User: The target is an Lrp/AsnC family transcriptional regulator from the Asgard group.

Target sequence: MADKKYRAYILLRLSNVGKEWDVVDRIKELFERSLVSYGVPVYGAWDIMVEVSYTQLDQLDSIVTQIREDNILGDAIEETTTMVGARATFPWD

Starting minibinder: DTFTIDDIYRLAGINSALYRRLKRARSLSAVIRLARYLADDFRRRTGRSGDYIVAVRQTKRPHEFRVTVFIRFDQ

Folding the sequences together gives this model.
């Protein structure tokens, strides 16, 4: 009866330095907590990590597309990398 | 280990029709779905269990997808 729940991570690389928390705050505004549960600036090759929970792959596609095409975010984001597991797992819980 | 979809195709001799469909896919959901099918096909052919992660990079160019598979083979 319950749909399988999948998790994905969206890694963002920004075009400009210093906008990380503005981007995180905007993403928090765009989506319900049940779809996007966490976002944080990170160190390394990426600038921001976003955690997504979804039941259908089209939901994940829509989330990434909305982020990339948002009027406020679109120019700030240079690249997205969407990381998904090959299998539906929800480990350690 | 890290493999591109091209690497997996060369190493495993996987379903060329499925690989060609992936190369022509124009949405993120289609790319991910096809990449999962290819990864599952690779696992079946090698008889291995293990987890893999599909990563899809998108730049500002429309319809350009770069697909990487991170594979751990259980022994």
């Amino acid at each position: 009866m319950a749909d399988k729940k999948y998790r994905a991570y969206i890694l963002l690389r920004l075009s400009n330095v210093g906008k990380e928390w503005d981007v995180v705050d905007r993403i928090k505004e765009l989506f319900e907590r049940s779809l996007v549960s966490y976002g944080v600036p990170v160190y390394g090759a990426w600038d921001i990590m976003v955690e997504v929970s979804y039941t259908q792959l089209d939901q994940l596609d829509s989330i990434v597309t909305q982020i990339r095409e948002d009027n406020i975010l679109g120019d700030a984001i240079e690249e997205t990398t969407t990381m998904v597991g090959a299998r539906a797992t929800f480990p350690w819980d | 280990d890290t493999f591109t979809i091209d690497d997996i195709y060369r190493l495993a001799g996987i379903n060329s029709a499925l690989y060609r469909r992936l190369k022509r896919a124009r949405s993120l959901s289609a790319v991910i779905r096809l990449a999962r099918y290819l990864a599952d096909d690779f696992r079946r052919r090698t008889g291995r269990s293990g987890d893999y992660i599909v990563a899809v990079r998108q730049t500002k160019r429309p319809h350009e997808f770069r697909v990487t598979v991170f594979i751990r083979f259980d022994q």

Model: All the structures and changes in binding discussed here are computed, not measured.

User: The first candidate is L28Y/I32W/R36Y/I53T. In binder helix 3, L28 touches the target's D61, V64 and T82, I32 touches its L57 and V84, and R36 hydrogen-bonds to its Y54 and G85 backbone. Binder I53, in strand 2, meets target M83. Which is predicted to bind more tightly, this or the starting design?

Model: The starting design, by far. The candidate has no reliable modelled placement. Three aromatic rings may overcrowd the helix face, though no edit can be singled out.

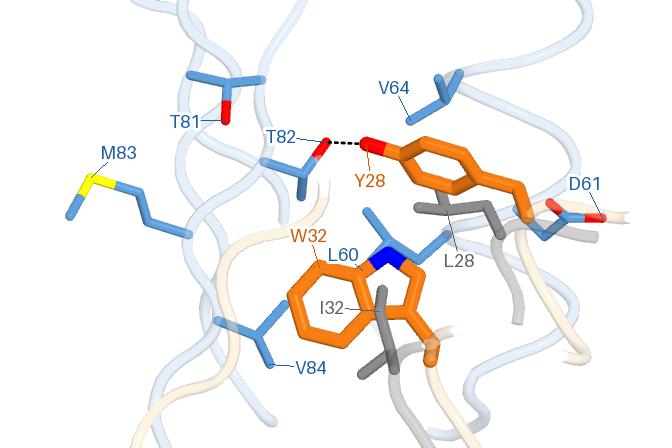
L28Y and I32W near target D61, V64, T82 and V84, with old side chains gray, new ones orange and target residues blue. In every panel, a dashed line is a polar contact in that particular model; a bond that most other predictions lack is treated as absent in the text.

User: Take R33H/Y52V/A55F/Q58H. Binder R33 grazes target L57. Along strand 2, Y52 pairs backbones with target A86, A55 touches target M83, and Q58 pairs with target T80 while contacting R68. Will these edits let the binder engage more strongly in the model?

Model: No, much less strongly, and the complex is too uncertain to read. Replacing small A55 with phenylalanine might obstruct the strand pairing, but the other edits could matter too.

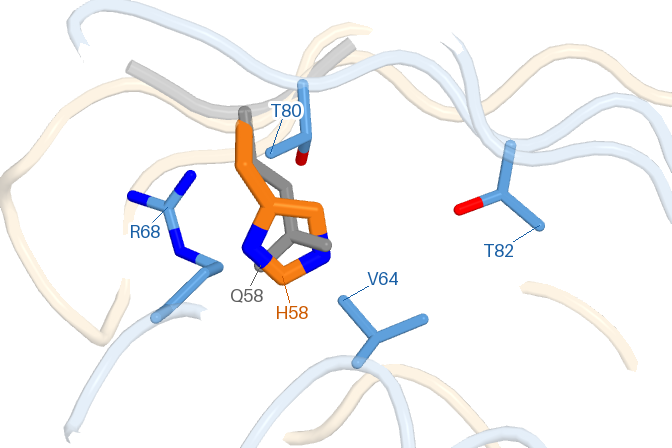
Q58H with target V64, R68, T80 and T82.

User: In S29H/R43D/A55T/R57I, binder S29 lies against target L57 and hydrogen-bonds to D58 and D61. Binder R43 has no lasting contact, while A55 and R57 touch target M83 and E79 respectively. How is the computed favourability of binding affected?

Model: It drops sharply. H29 keeps the bond to target D58 but loses its side-chain bond to D61. Binder I57 touches target E79 and T81, and K60 reaches E78. However, T55 only skims the target strand, binder I53 and F70 leave M83, and L28 leaves T82. That suggests a loosened fit along the strand.

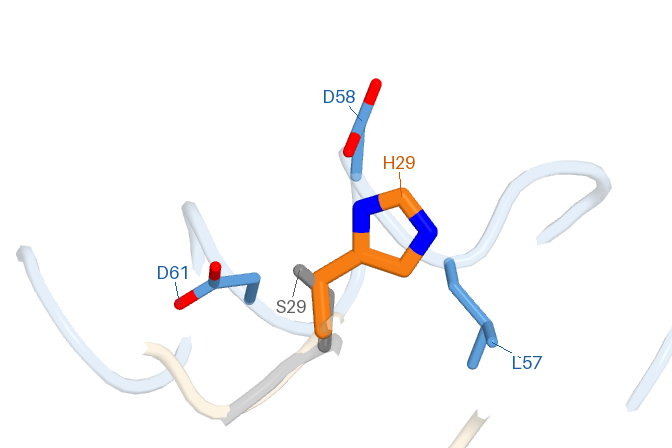
S29H with target L57, D58 and D61.

User: Y52I/I53M/V54W/Q58Y falls entirely in strand 2. Binder Y52, V54 and Q58 pair backbones with target A86, V84 and T80, and I53 rests against target M83. Does it show enhanced predicted affinity?

Model: No, greatly diminished, with no trustworthy bound arrangement. Backbone bonds can in principle survive substitution, but large rings at binder positions 54 and 58 may keep the strands apart.

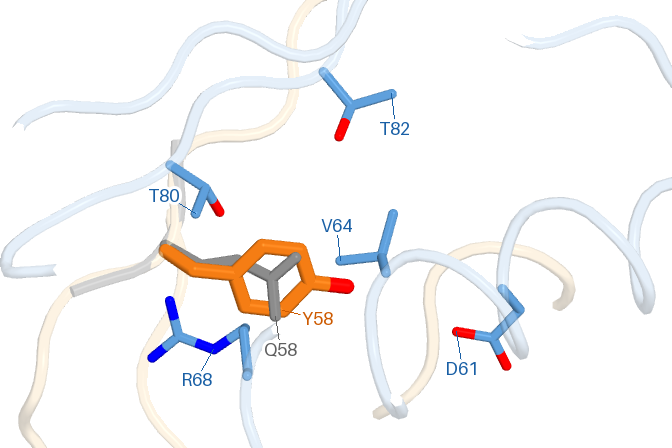
Q58Y with target D61, V64, R68, T80 and T82.

User: R43L changes a residue in binder helix 3 that makes no persistent contact with the target. Is it predicted to enhance binding?

Model: Yes, and it becomes the running best. Leucine makes no persistent contact either, so the interface does not explain the gain. It may stabilise the binder's helix, or remove a positive charge in the vicinity of target R87.

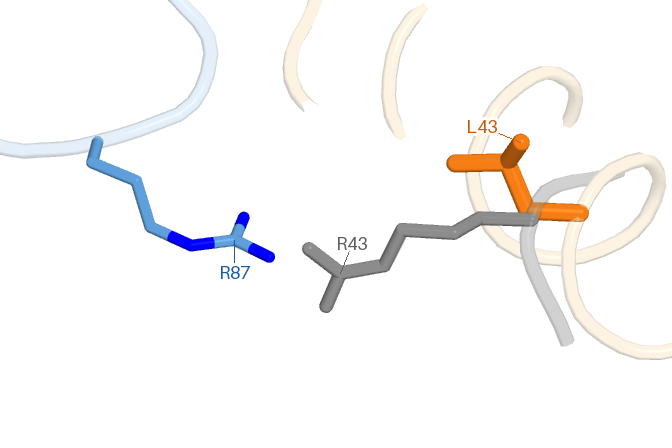
R43L with target R87.

User: On top of R43L comes I14V/A30I/R36M/T46I. Of these binder residues, only R36 engages the target, hydrogen-bonding to its Y54 and G85 backbone. What is the expected affinity change?

Model: An increase, so all four edits join the running best. M36 gives up those bonds and settles against target V84, while the others still have no regular contact. Methionine plausibly suits the hydrophobic patch that binder I32 also covers, but the other edits might help through the binder's fold, so the credit is shared.

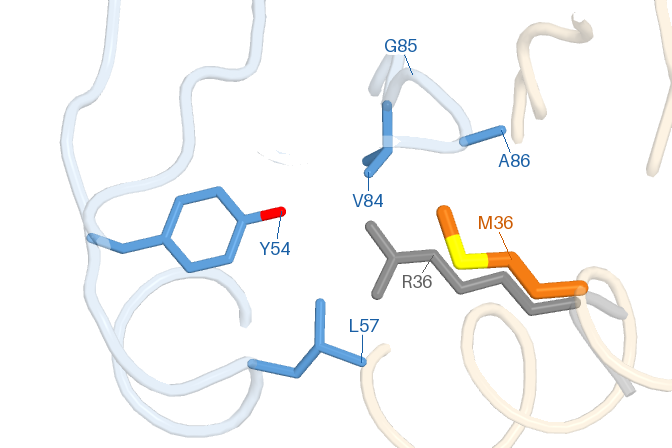
R36M with target Y54, L57, V84, G85 and A86.

User: Binder L28 sits against target D61, V64 and T82, with a backbone hydrogen bond to D61. Compare L28F with the running best: which is predicted to bind more tightly?

Model: The running best. F28 keeps those neighbours and adds target L60, but the backbone bond disappears, as does binder T59's contact with target E79. The ring probably fits less well than leucine and nudges the binder out of position. Touching more of the target need not help.

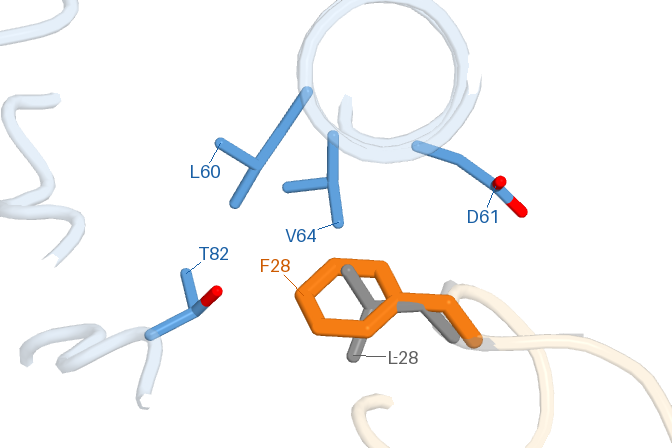
L28F with target L60, D61, V64 and T82.

User: L28I/R57L/T59V/K60Q changes that same leucine. Binder R57 and T59 also touch target E79, T59's backbone bonds to target R68, and K60 bonds to the target's D75 backbone. Will the modelled binder engage more strongly?

Model: No, far less strongly, and no dependable complex emerges. Isoleucine branches closer to the backbone than leucine and may fit poorly, while the other edits strip polar and positive groups from beside an acidic part of the target. Either could contribute.

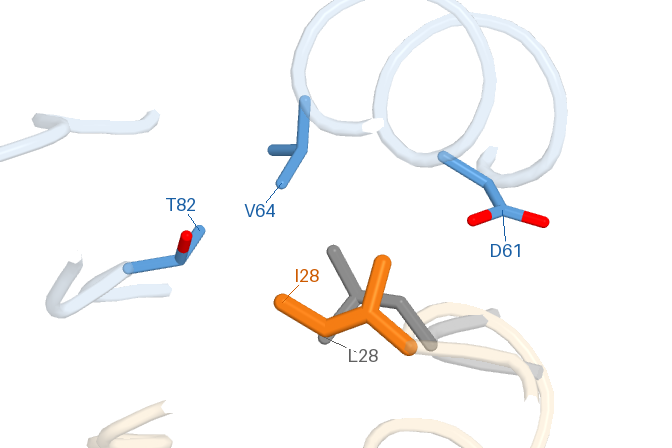
L28I with target D61, V64 and T82.

User: Consider L28Y/D51S/Y52S/R57T. Binder L28 lies by target V64, D51 forms a salt bridge with target R87, Y52 pairs with and rests against target A86, and R57 touches target E79. What happens to the computed favourability of binding?

Model: It falls steeply, leaving the binder's position unresolved. Serine cannot form the salt bridge, and tyrosine at 28 may share phenylalanine's poor fit, although neither effect is isolated.

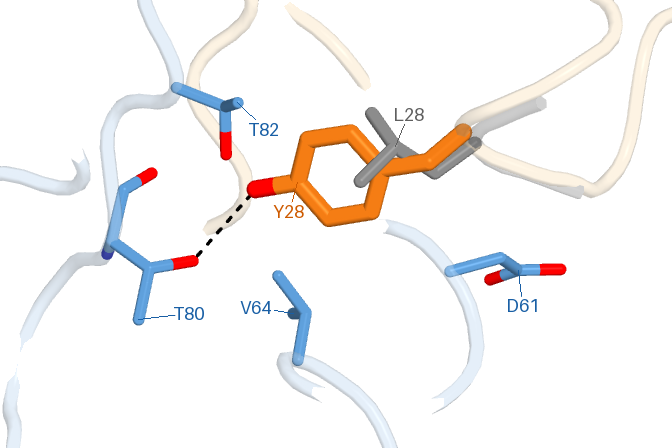
L28Y with target D61, V64, T80 and T82.

User: R57H alters just the strand 2 arginine that lies against target E79. Does it show enhanced predicted affinity over the running best?

Model: No, comparable, and it is not carried forward. Histidine still touches target E79 and hydrogen-bonds to it and to T81. Meanwhile, binder Q58 loses its backbone bond to target R68, and T59 its contact with E79. Gains and losses may cancel.

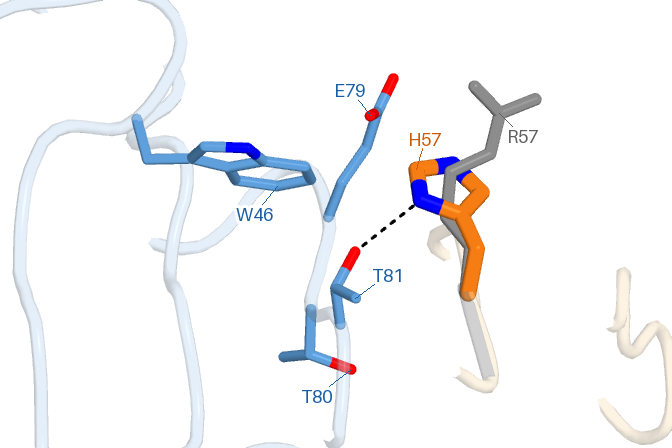
R57H with target W46, E79, T80 and T81.

User: In M36L/V56N/Q58H/K60T, binder M36 touches target V84, V56 and Q58 pair backbones with target T82 and T80, Q58 also meets target R68, and K60 bonds to the target's D75 backbone. Is the combination predicted to enhance binding?

Model: No, it reduces binding greatly, and the model settles on no credible complex. Asparagine favours strands less than valine, and threonine lacks lysine's reach, so both the pairing and the loop contact may suffer.

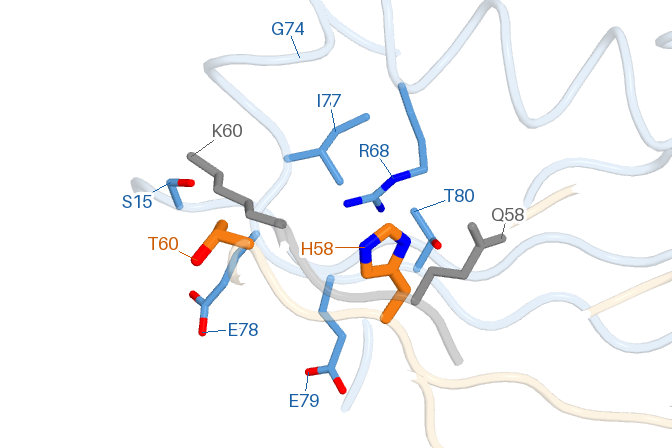
Q58H and K60T with target R68, G74, E78, E79 and T80.

User: K60R changes the binder's loop lysine, which hydrogen-bonds to the backbone of target D75. What affinity change is expected?

Model: None to speak of, so lysine stays. Arginine bonds to target S15 and the backbones of G74, D75 and I77, and forms a salt bridge with E78. The richer contacts bring no predicted gain, perhaps because immobilising a flexible side chain and displacing water cost as much as they return.

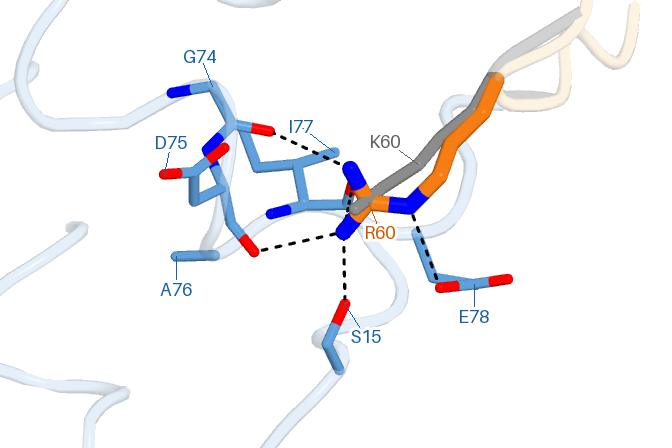
K60R with target S15, G74, D75, I77 and E78.

User: In V54I/A55S/R57Q/Q58A, binder V54 pairs with target V84, A55 touches target M83, and R57 touches target E79. Binder Q58 leans on target R68 and makes backbone bonds to it and to T80. Which is predicted to bind more tightly, this or the running best?

Model: The running best, by a wide margin. The backbone bonds survive, binder S55 still meets target M83, and Q57 hydrogen-bonds to target E79. The visible loss is Q58's packing against R68. It may matter, but these modest contact changes do not fully explain so large a drop.

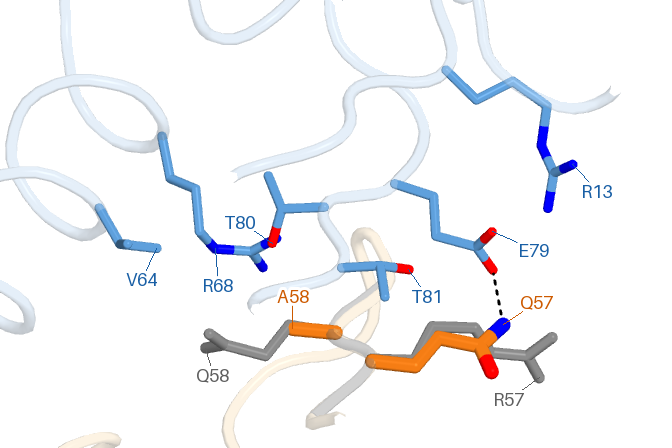
Q58A and R57Q with target R13, R68, E79, T80 and T81.

User: Take S29P/V54Q/V56A/Q58L. Binder S29 hydrogen-bonds to target D58 and D61, using its backbone as well for D61. Binder V54, V56 and Q58 pair with target V84, T82 and T80. Will the binder engage more strongly in the prediction?

Model: No, much less strongly, with no convincing docked structure. Proline has neither a hydroxyl nor a backbone NH to offer the aspartates, and losing both valines may weaken the strand as well.

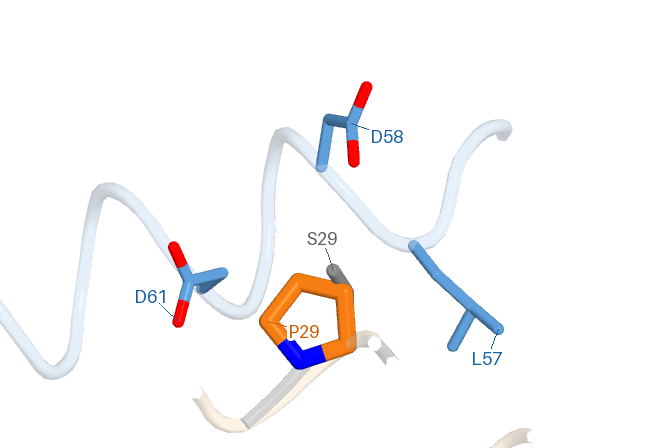
S29P with target L57, D58 and D61.

User: R57Y replaces the binder arginine beside target E79 with tyrosine. How is the computed favourability of binding affected?

Model: It is essentially unaffected, and the running best stands. Tyrosine touches target W46 and hydrogen-bonds to E79, while binder K60 gains contact with E78. In exchange, binder Q58 loses its bond to target R68, T59 leaves E79, and F70 leaves M83. As with histidine, a polar ring seems an even trade, suggesting that arginine's charge is dispensable.

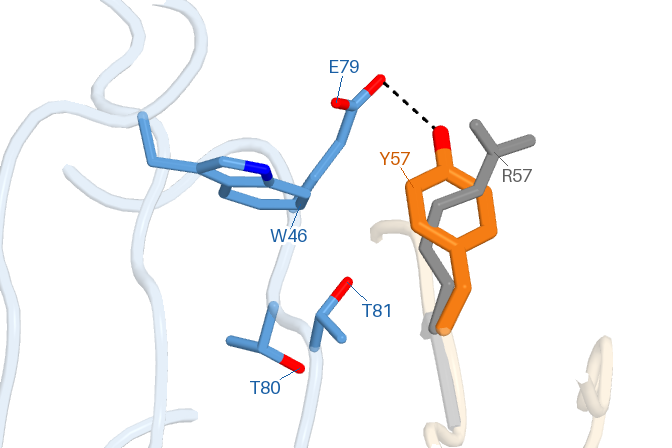
R57Y with target W46, E79, T80 and T81.

User: In L28Q/S29Y/R33L/R57L, binder L28 touches target D61, V64 and T82, and S29 bonds to target D58 and D61. Binder R33 and R57 touch target L57 and E79 respectively. Is predicted affinity enhanced?

Model: No, it is greatly diminished. Binder Q28 stays by target V64 and bonds to T82 but loses D61. Y29 keeps the backbone bond to D61 but makes no side-chain bonds to the aspartates. Binder L33 only brushes target L57, and M36 leaves V84. The leucine at binder position 57 touches target W46 and E79, and K60 reaches E78, but these apparently cannot offset a poorly seated helix.

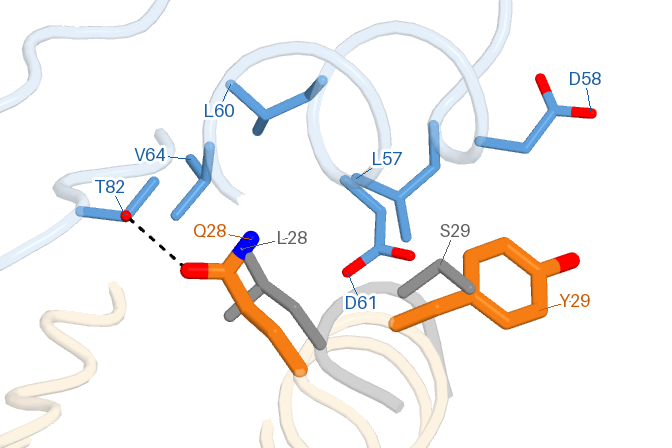
S29Y and L28Q with target L57, D58, D61, V64 and T82.

User: Which design is best overall?

Model: The one carrying I14V/A30I/R36M/R43L/T46I. It is predicted to bind far better than the starting design, with a confidently modelled interface.

Final sequence: DTFTIDDIYRLAGVNSALYRRLKRARSLSIVIRLAMYLADDFLRRIGRSGDYIVAVRQTKRPHEFRVTVFIRFDQ

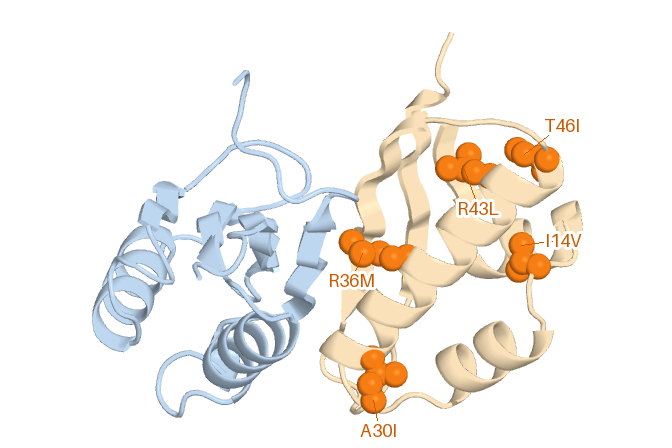
The whole final complex, with the target pale blue, the binder pale orange and side chains that differ from the start as orange spheres.

User: What does this target want from a binder?

Model: The predictions favour a strand paired along the target's T80 to A86, with a helix alongside. Binder Y52, V54, V56 and Q58 supply the backbone bonds, while hydrophobic I53, small A55 and F70 cover target M83. Acidic D51 meets target R87 at one end, and Q58 leans on target R68 at the other.

On the helix, the predictions favour leucine over phenylalanine at 28, against target V64 and T82. The best design also has small, polar S29 bonding to target D58 and D61, and hydrophobic I32 and M36 over target V84. Away from the contacts, leucine beats arginine at binder position 43.

There is latitude near the target's E78 and E79: arginine, histidine or tyrosine serves at binder position 57, and lysine or arginine at 60, with extra hydrogen bonds bringing no predicted gain. The predictions argue against rings at 28, replacing S29, and rewriting several strand residues at once, although only L28F isolates such a penalty to one edit.